Side-chain replacements in a nanobody designed against the hydrogen peroxide-inducible genes activator

The starting design is a 115-residue nanobody modelled against a largely helical segment of the hydrogen peroxide-inducible genes activator from Pseudomonadota. All structures and changes in binding described here are predictions rather than measurements.

Target: MTTLNLGNLATFRLVVQRGSFSAAADALGISQPAVSLQVRQLEQFLQTRLLERTGRGIKATAAGMALLAHSGRSIGR

Starting design: EVQLVESGGGLVQTGDSLRLSCAASGSTSDISLMAWFRQAPGKQRELVARVIGESTIYYADFAKVRFTISRDTAKQTVYLQMSSLRPEDTAVYYCAVIDRYDLYWGQGTQVTVSS

Here is the predicted structure of the unmutated complex.
Amino acid sequence: MTTLNLGNLATFRLVVQRGSFSAAADALGISQPAVSLQVRQLEQFLQTRLLERTGRGIKATAAGMALLAHSGRSIGR
Amino acid sequence: EVQLVESGGGLVQTGDSLRLSCAASGSTSDISLMAWFRQAPGKQRELVARVIGESTIYYADFAKVRFTISRDTAKQTVYLQMSSLRPEDTAVYYCAVIDRYDLYWGQGTQVTVSS
Repeated sequence: MTTLNLGNLATFRLVVQRGSFSAAADALGISQPAVSLQVRQLEQFLQTRLLERTGRGIKATAAGMALLAHSGRSIGR
Repeated sequence: EVQLVESGGGLVQTGDSLRLSCAASGSTSDISLMAWFRQAPGKQRELVARVIGESTIYYADFAKVRFTISRDTAKQTVYLQMSSLRPEDTAVYYCAVIDRYDLYWGQGTQVTVSS
């Protein structure tokens, strides 16, 4: 069994940044199903939803935002 | 570049408690996940508990009642308080940390629970 590929976190970040799976897929040069699978694998590893559907597309959940925040220090940035 | 040092494992009897610690050191910058996994002989590694950020906590079903995860951000340390231990909790317990985009694993600490 393969463990989590940490490219999955980078893929998740890009989906959030671009607001869609297809835009992230284009930027990465891979298929949209591959992007979707990588995000799903990360969600399964962490046992939480990281994305949610909104009226305007895809956003990070609270857990997803916490994962992306890199919040060890909150000073001035 | 991140080093993880686990401690607190050992041989105990059914019903005992143990507290596991995992301290992250080295060139840490921005730890977004700290987690405990375990692997029993002949089984796959499974998530026990994890914290994302400072307060987004998950427990596996087997751990919900008996185990508590906590994080000390100032010390970059994660703890697993295990209570009411059972023989089926026997496993190597691994610390895992995400720092930026990198996943780091500890070398594991053995927990053995005798009947």

Residues are numbered sequentially along each chain, not by an antibody convention. The binder's CDR1 lies against target Leu46, Leu67 and His70, its CDR2 against Leu46, Gln47, Ala63, Ala66 and Leu67, and its CDR3 against Leu9, Ala10, Arg13 and Phe45. Framework residues also meet target Phe45 and Gln47. Each variant is made from and compared with the best design so far, called the working design. Replacements are always in the binder.

(1) The variant has valine in place of Arg50, which hydrogen-bonds to the target's Leu46 backbone, valine in place of Gly53, which grazes target Ala66, and tryptophan in place of Leu103, which rests on target Phe45. It looks like a far worse binder in prediction. No reliable pose emerges. Valine cannot make arginine's side-chain bond and tryptophan may crowd Phe45, but the effects cannot be separated.

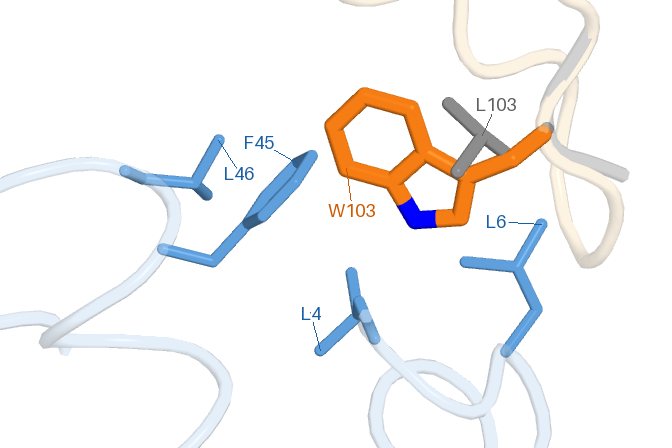
Tryptophan in place of Leu103, laid onto the earlier pose near target Phe45 and Leu46, with the old side chain gray, the new orange and target residues blue. Dashes in these pictures mark polar contacts in a single prediction; some don't hold up in repeat predictions, and the text doesn't count them.

(2) Asparagine stands in place of Tyr58, valine in place of Arg100 and phenylalanine in place of Leu103. The old residues respectively lie against target Gln47, brush Leu9 and His70, and contact Phe45. Scoring suggests much poorer binding. The placement becomes uncertain, and no single replacement can be blamed.

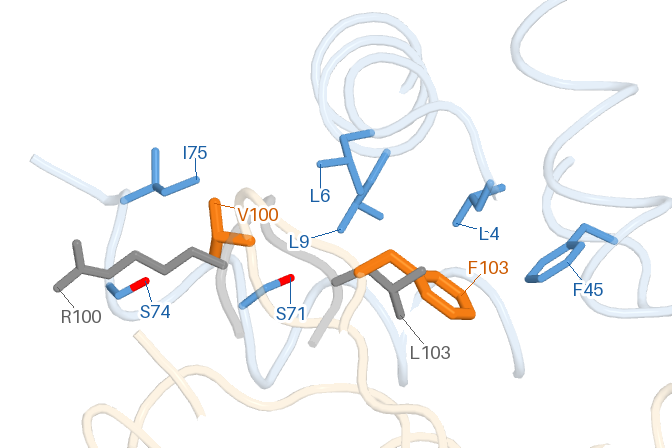
Valine in place of Arg100 and phenylalanine in place of Leu103, with target Leu4, Leu9 and Phe45.

(3) Lysine stands in place of Ser32, histidine in place of Tyr58 and tyrosine in place of Arg100, residues that meet target Leu67, Gln47 and, faintly, Leu9 and His70. Under these replacements, predicted affinity moves downward. Without a dependable pose, contacts offer no explanation.

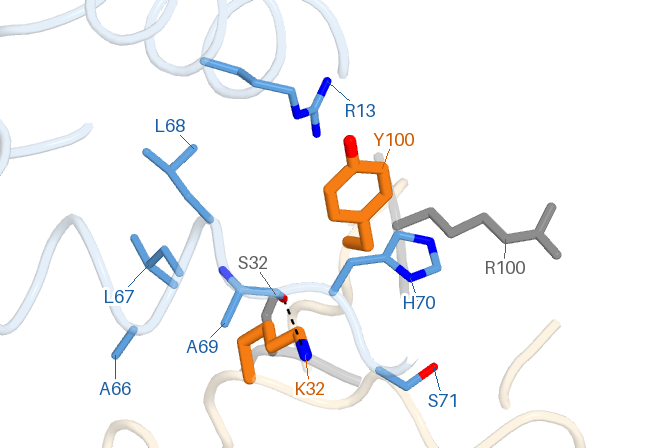
Tyrosine in place of Arg100 and lysine in place of Ser32, with target Arg13, Leu67 and His70.

(4) Asparagine stands in place of Leu33, a CDR1 residue nestled against target Leu46. The variant is predicted to be a far worse binder and finds no convincing pose. A polar amide is probably a poor partner for this hydrophobic spot, since it gives up water without gaining a hydrogen bond from leucine's side chain.

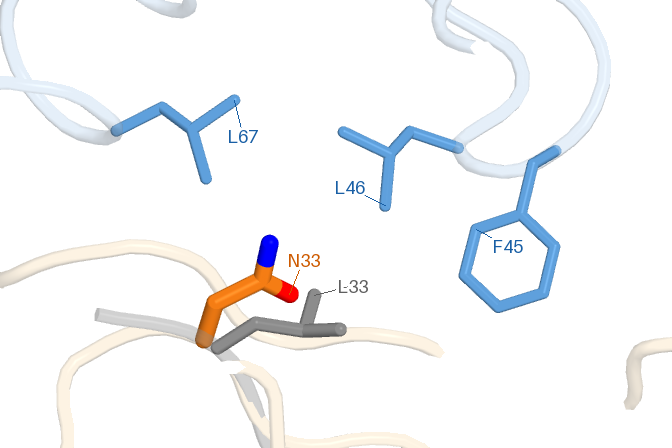
Asparagine in place of Leu33, laid onto the earlier pose beside target Phe45, Leu46 and Leu67.

(5) The variant carries asparagine in place of Ser32, glutamine in place of Arg50 and phenylalanine in place of Tyr58, whose target partners are Leu67, the Leu46 backbone and Gln47. Scoring suggests much poorer binding. The pose is again unresolved. Glutamine may be too short for arginine's backbone bond, although it is not tested alone.

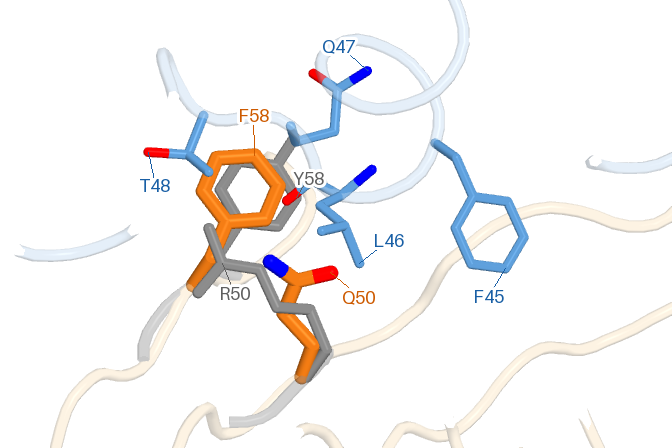
Glutamine in place of Arg50 and phenylalanine in place of Tyr58, laid onto the earlier pose near target Leu46 and Gln47.

(6) Threonine stands in place of Tyr58, whose CDR2 ring leans on target Gln47. Under this replacement, computed affinity moves sharply downward, and no trustworthy pose remains. Threonine keeps a hydroxyl but presumably lacks the reach and flat surface to cover the glutamine.

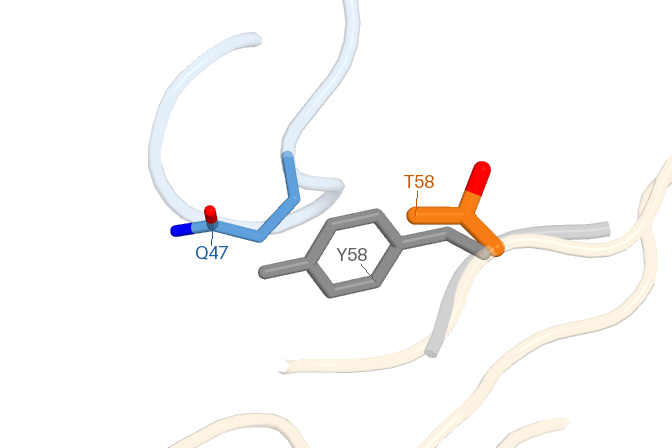
Threonine in place of Tyr58, with target Gln47.

(7) Aspartate stands in place of Thr56, which sits against target Ala63 from CDR2. The variant looks like a better binder in prediction and becomes the working design. Asp56 only skims Ala63 and gains no partner, so the contacts do not explain the improvement.

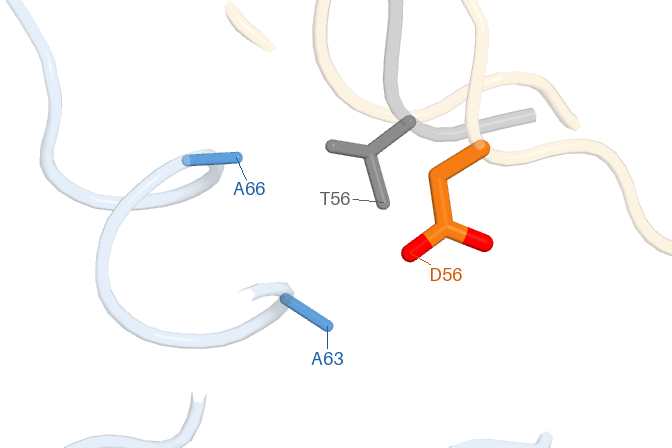
Aspartate in place of Thr56, with target Ala63 and Ala66.

(8) Threonine stands in place of Asp30, which in the working design hydrogen-bonds from CDR1 to the target's Ser71 backbone. Scoring suggests essentially unchanged binding, and the replacement is not kept. Thr30 makes no lasting target contact, implying that the aspartate's bond contributes little.

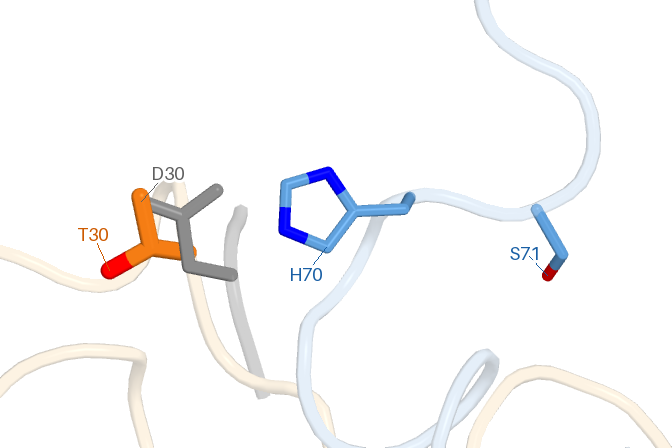
Threonine in place of Asp30, with target His70 and Ser71.

(9) Threonine in place of Asp30 is now combined with methionine in place of Leu33 and leucine in place of Tyr101. The old residues meet the target's Ser71 backbone, Leu46 and Arg13, respectively. Under these replacements, predicted affinity moves strongly upward, and all three enter the working design. Thr30 rests on target His70, Met33 keeps the Leu46 contact, and Leu101 fits against Leu9, Arg13 and Ser71, while binder Ile52 leaves target Leu67. Since Thr30 alone is neutral, the gain probably involves Met33, Leu101 or both, with the leucine's broader packing a plausible cause.

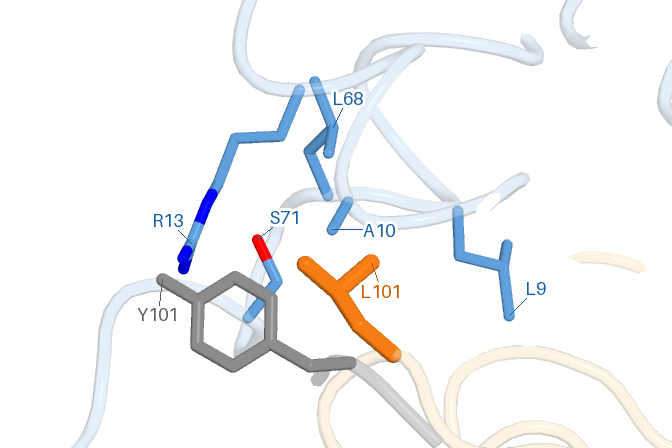
Leucine in place of Tyr101, with target Leu9, Arg13 and Ser71.

(10) Phenylalanine stands in place of Tyr58, histidine in place of Leu101 and aspartate in place of Leu103. The tyrosine now both covers and hydrogen-bonds to target Gln47, Leu101 meets Leu9, Arg13 and Ser71, and Leu103 meets Leu4 and Phe45. The variant looks like a far worse binder in prediction. Phe58 loses the hydrogen bond, His101 only brushes target Leu6 and Leu9, and Asp103 leaves Phe45 while bonding to the Leu4 backbone. Binder Arg50 also loses a bond to the target's Gln47 backbone. New CDR3 contacts elsewhere apparently cannot repay these losses, which include two leucines on a hydrophobic surface.

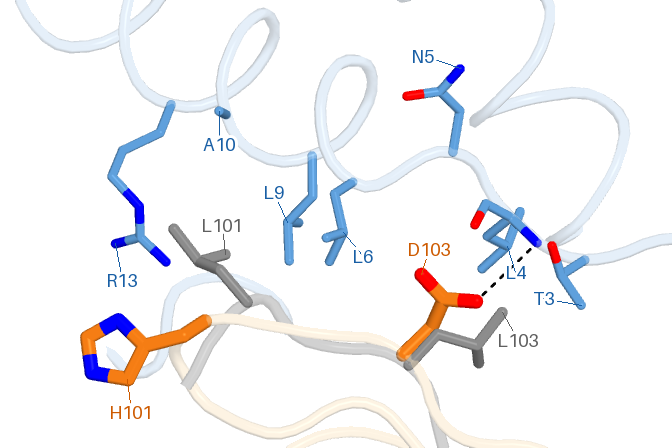
Histidine in place of Leu101 and aspartate in place of Leu103, with target Leu4, Leu6, Leu9 and Arg13.

(11) Asparagine stands in place of Ser32, which touches target Leu67 and hydrogen-bonds to its backbone. Scoring suggests better binding, and this becomes the working design. Asn32 keeps the packing and bonds to the backbone of target Ala66, Leu67 and Ala69, while binder Ile52 gains target Leu46. The longer amide probably reaches backbone groups exposed at the end of the helix that serine cannot.

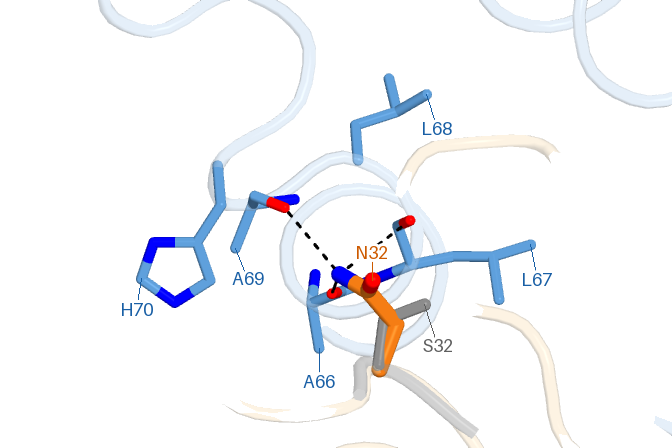
Asparagine in place of Ser32, with target Ala66, Leu67 and Ala69.

(12) The variant has asparagine in place of Thr30 and threonine in place of Gly53, which graze target His70 and Ala66, plus phenylalanine in place of Tyr58, the partner of target Gln47. Under these replacements, computed affinity moves far downward. Asn30 settles on His70 and Thr53 remains marginal, while Phe58 keeps its packing without the hydrogen bond. Binder Ser29 and Ile52 lose target His70 and Leu46. The missing hydroxyl is a likely contributor, but is never isolated.

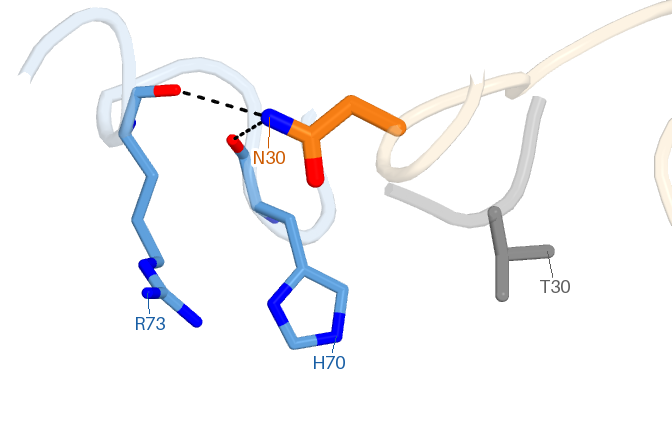
Asparagine in place of Thr30 near target His70 and Arg73, with the old binder laid onto the new pose.

(13) Phenylalanine stands in place of Leu101, which fits among target Leu9, Arg13 and Ser71. The variant is predicted to be a worse binder. Phe101 makes only glancing contact with Leu9 and Arg13. Binder Thr30 and Arg100 gain hydrogen bonds, but Arg100 comes close to the like-charged target Arg13. A rigid ring seems to suit this site less well than branched leucine.

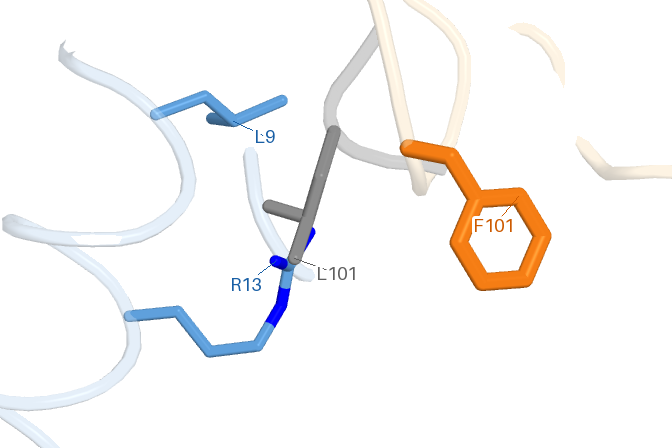
Phenylalanine in place of Leu101 near target Leu9 and Arg13, with the old binder laid onto the new pose.

(14) Glycine stands in place of both Thr30 and Arg100, which each skim target His70, and serine in place of Asn32, which bonds to the target backbone at Ala66, Leu67 and Ala69. Scoring suggests about the same binding, and the working design stays. Ser32 keeps only the Leu67 interactions, both glycines remain peripheral, and binder Leu101 gains target Ala10. The glycines may offset the lost bonds, though how is unclear.

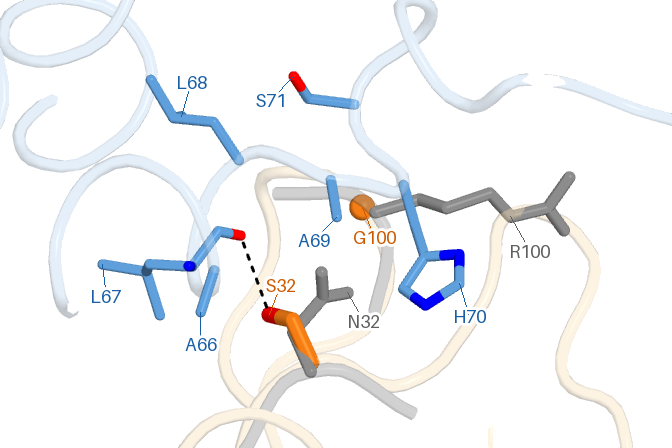
Serine in place of Asn32 and glycine in place of Arg100, with target Leu67, His70 and Ser71.

(15) Asparagine stands in place of Tyr58, which lies on and hydrogen-bonds to target Gln47. Under this replacement, predicted affinity moves steeply downward. Asn58 bonds to the Gln47 backbone but provides no packing, and binder Arg50 loses its own bond to that backbone. As with threonine, a small polar group appears unable to replace the ring.

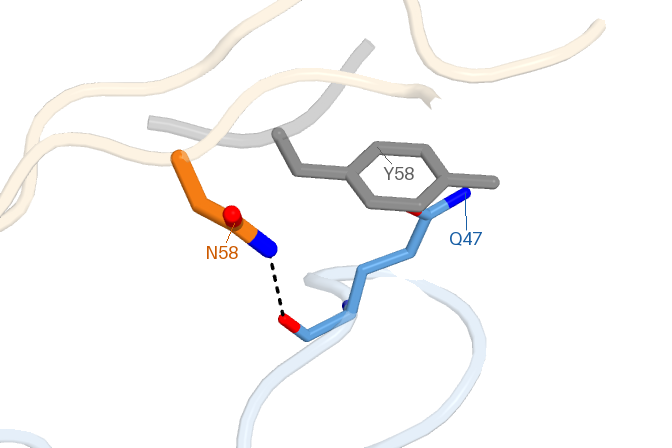
Asparagine in place of Tyr58, with target Gln47.

(16) Tyrosine stands in place of Asn32, the partner of the target backbone at Ala66, Leu67 and Ala69. The variant looks like a far worse binder in prediction. Tyr32 contacts target Leu46, Ala66, Leu67 and His70 and bonds to the Ala63 backbone, but asparagine's bonds disappear. Binder Ser29, Ile52 and Ile98 lose target His70, Leu46 and Leu67, respectively, suggesting that the bulky ring displaces its neighbours.

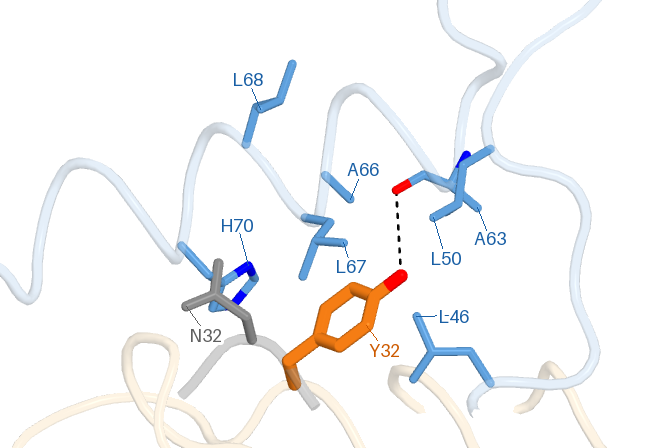
Tyrosine in place of Asn32, with target Leu46, Ala63, Ala66, Leu67 and His70.

The best design overall is variant 11, carrying Thr30, Asn32, Met33, Asp56 and Leu101. It has a confidently modelled interface and is predicted to bind far better than the starting design.

Final design: EVQLVESGGGLVQTGDSLRLSCAASGSTSTINMMAWFRQAPGKQRELVARVIGESDIYYADFAKVRFTISRDTAKQTVYLQMSSLRPEDTAVYYCAVIDRLDLYWGQGTQVTVSS

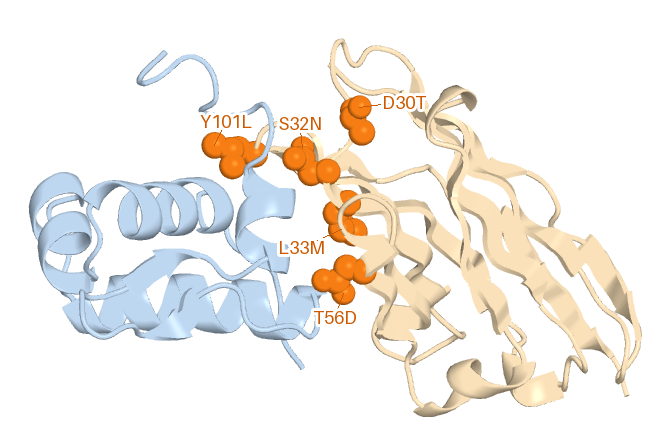
The whole final complex, target pale blue and binder pale orange, with side chains that differ from the start as orange spheres.

The predictions favor hydrophobic packing supported by well-placed hydrogen bonds. In the binder, that means methionine or leucine at 33 against target Leu46, leucine at 101 against target Leu9 and Arg13, and tyrosine at 58 to cover and bond to target Gln47. Position 32 favors a compact polar residue, preferably asparagine, facing the target backbone around Leu67, and aspartate is preferred to threonine at 56 for no evident reason. Binder Arg50, which bonds to the target backbone, and Leu103, which joins framework Phe37 and Trp105 on target Phe45, seem worth keeping, although they are only replaced in combinations. Positions 30 and 100 appear more tolerant. The predictions argue against asparagine at 33, small polar residues at 58, tyrosine at 32 and phenylalanine at 101.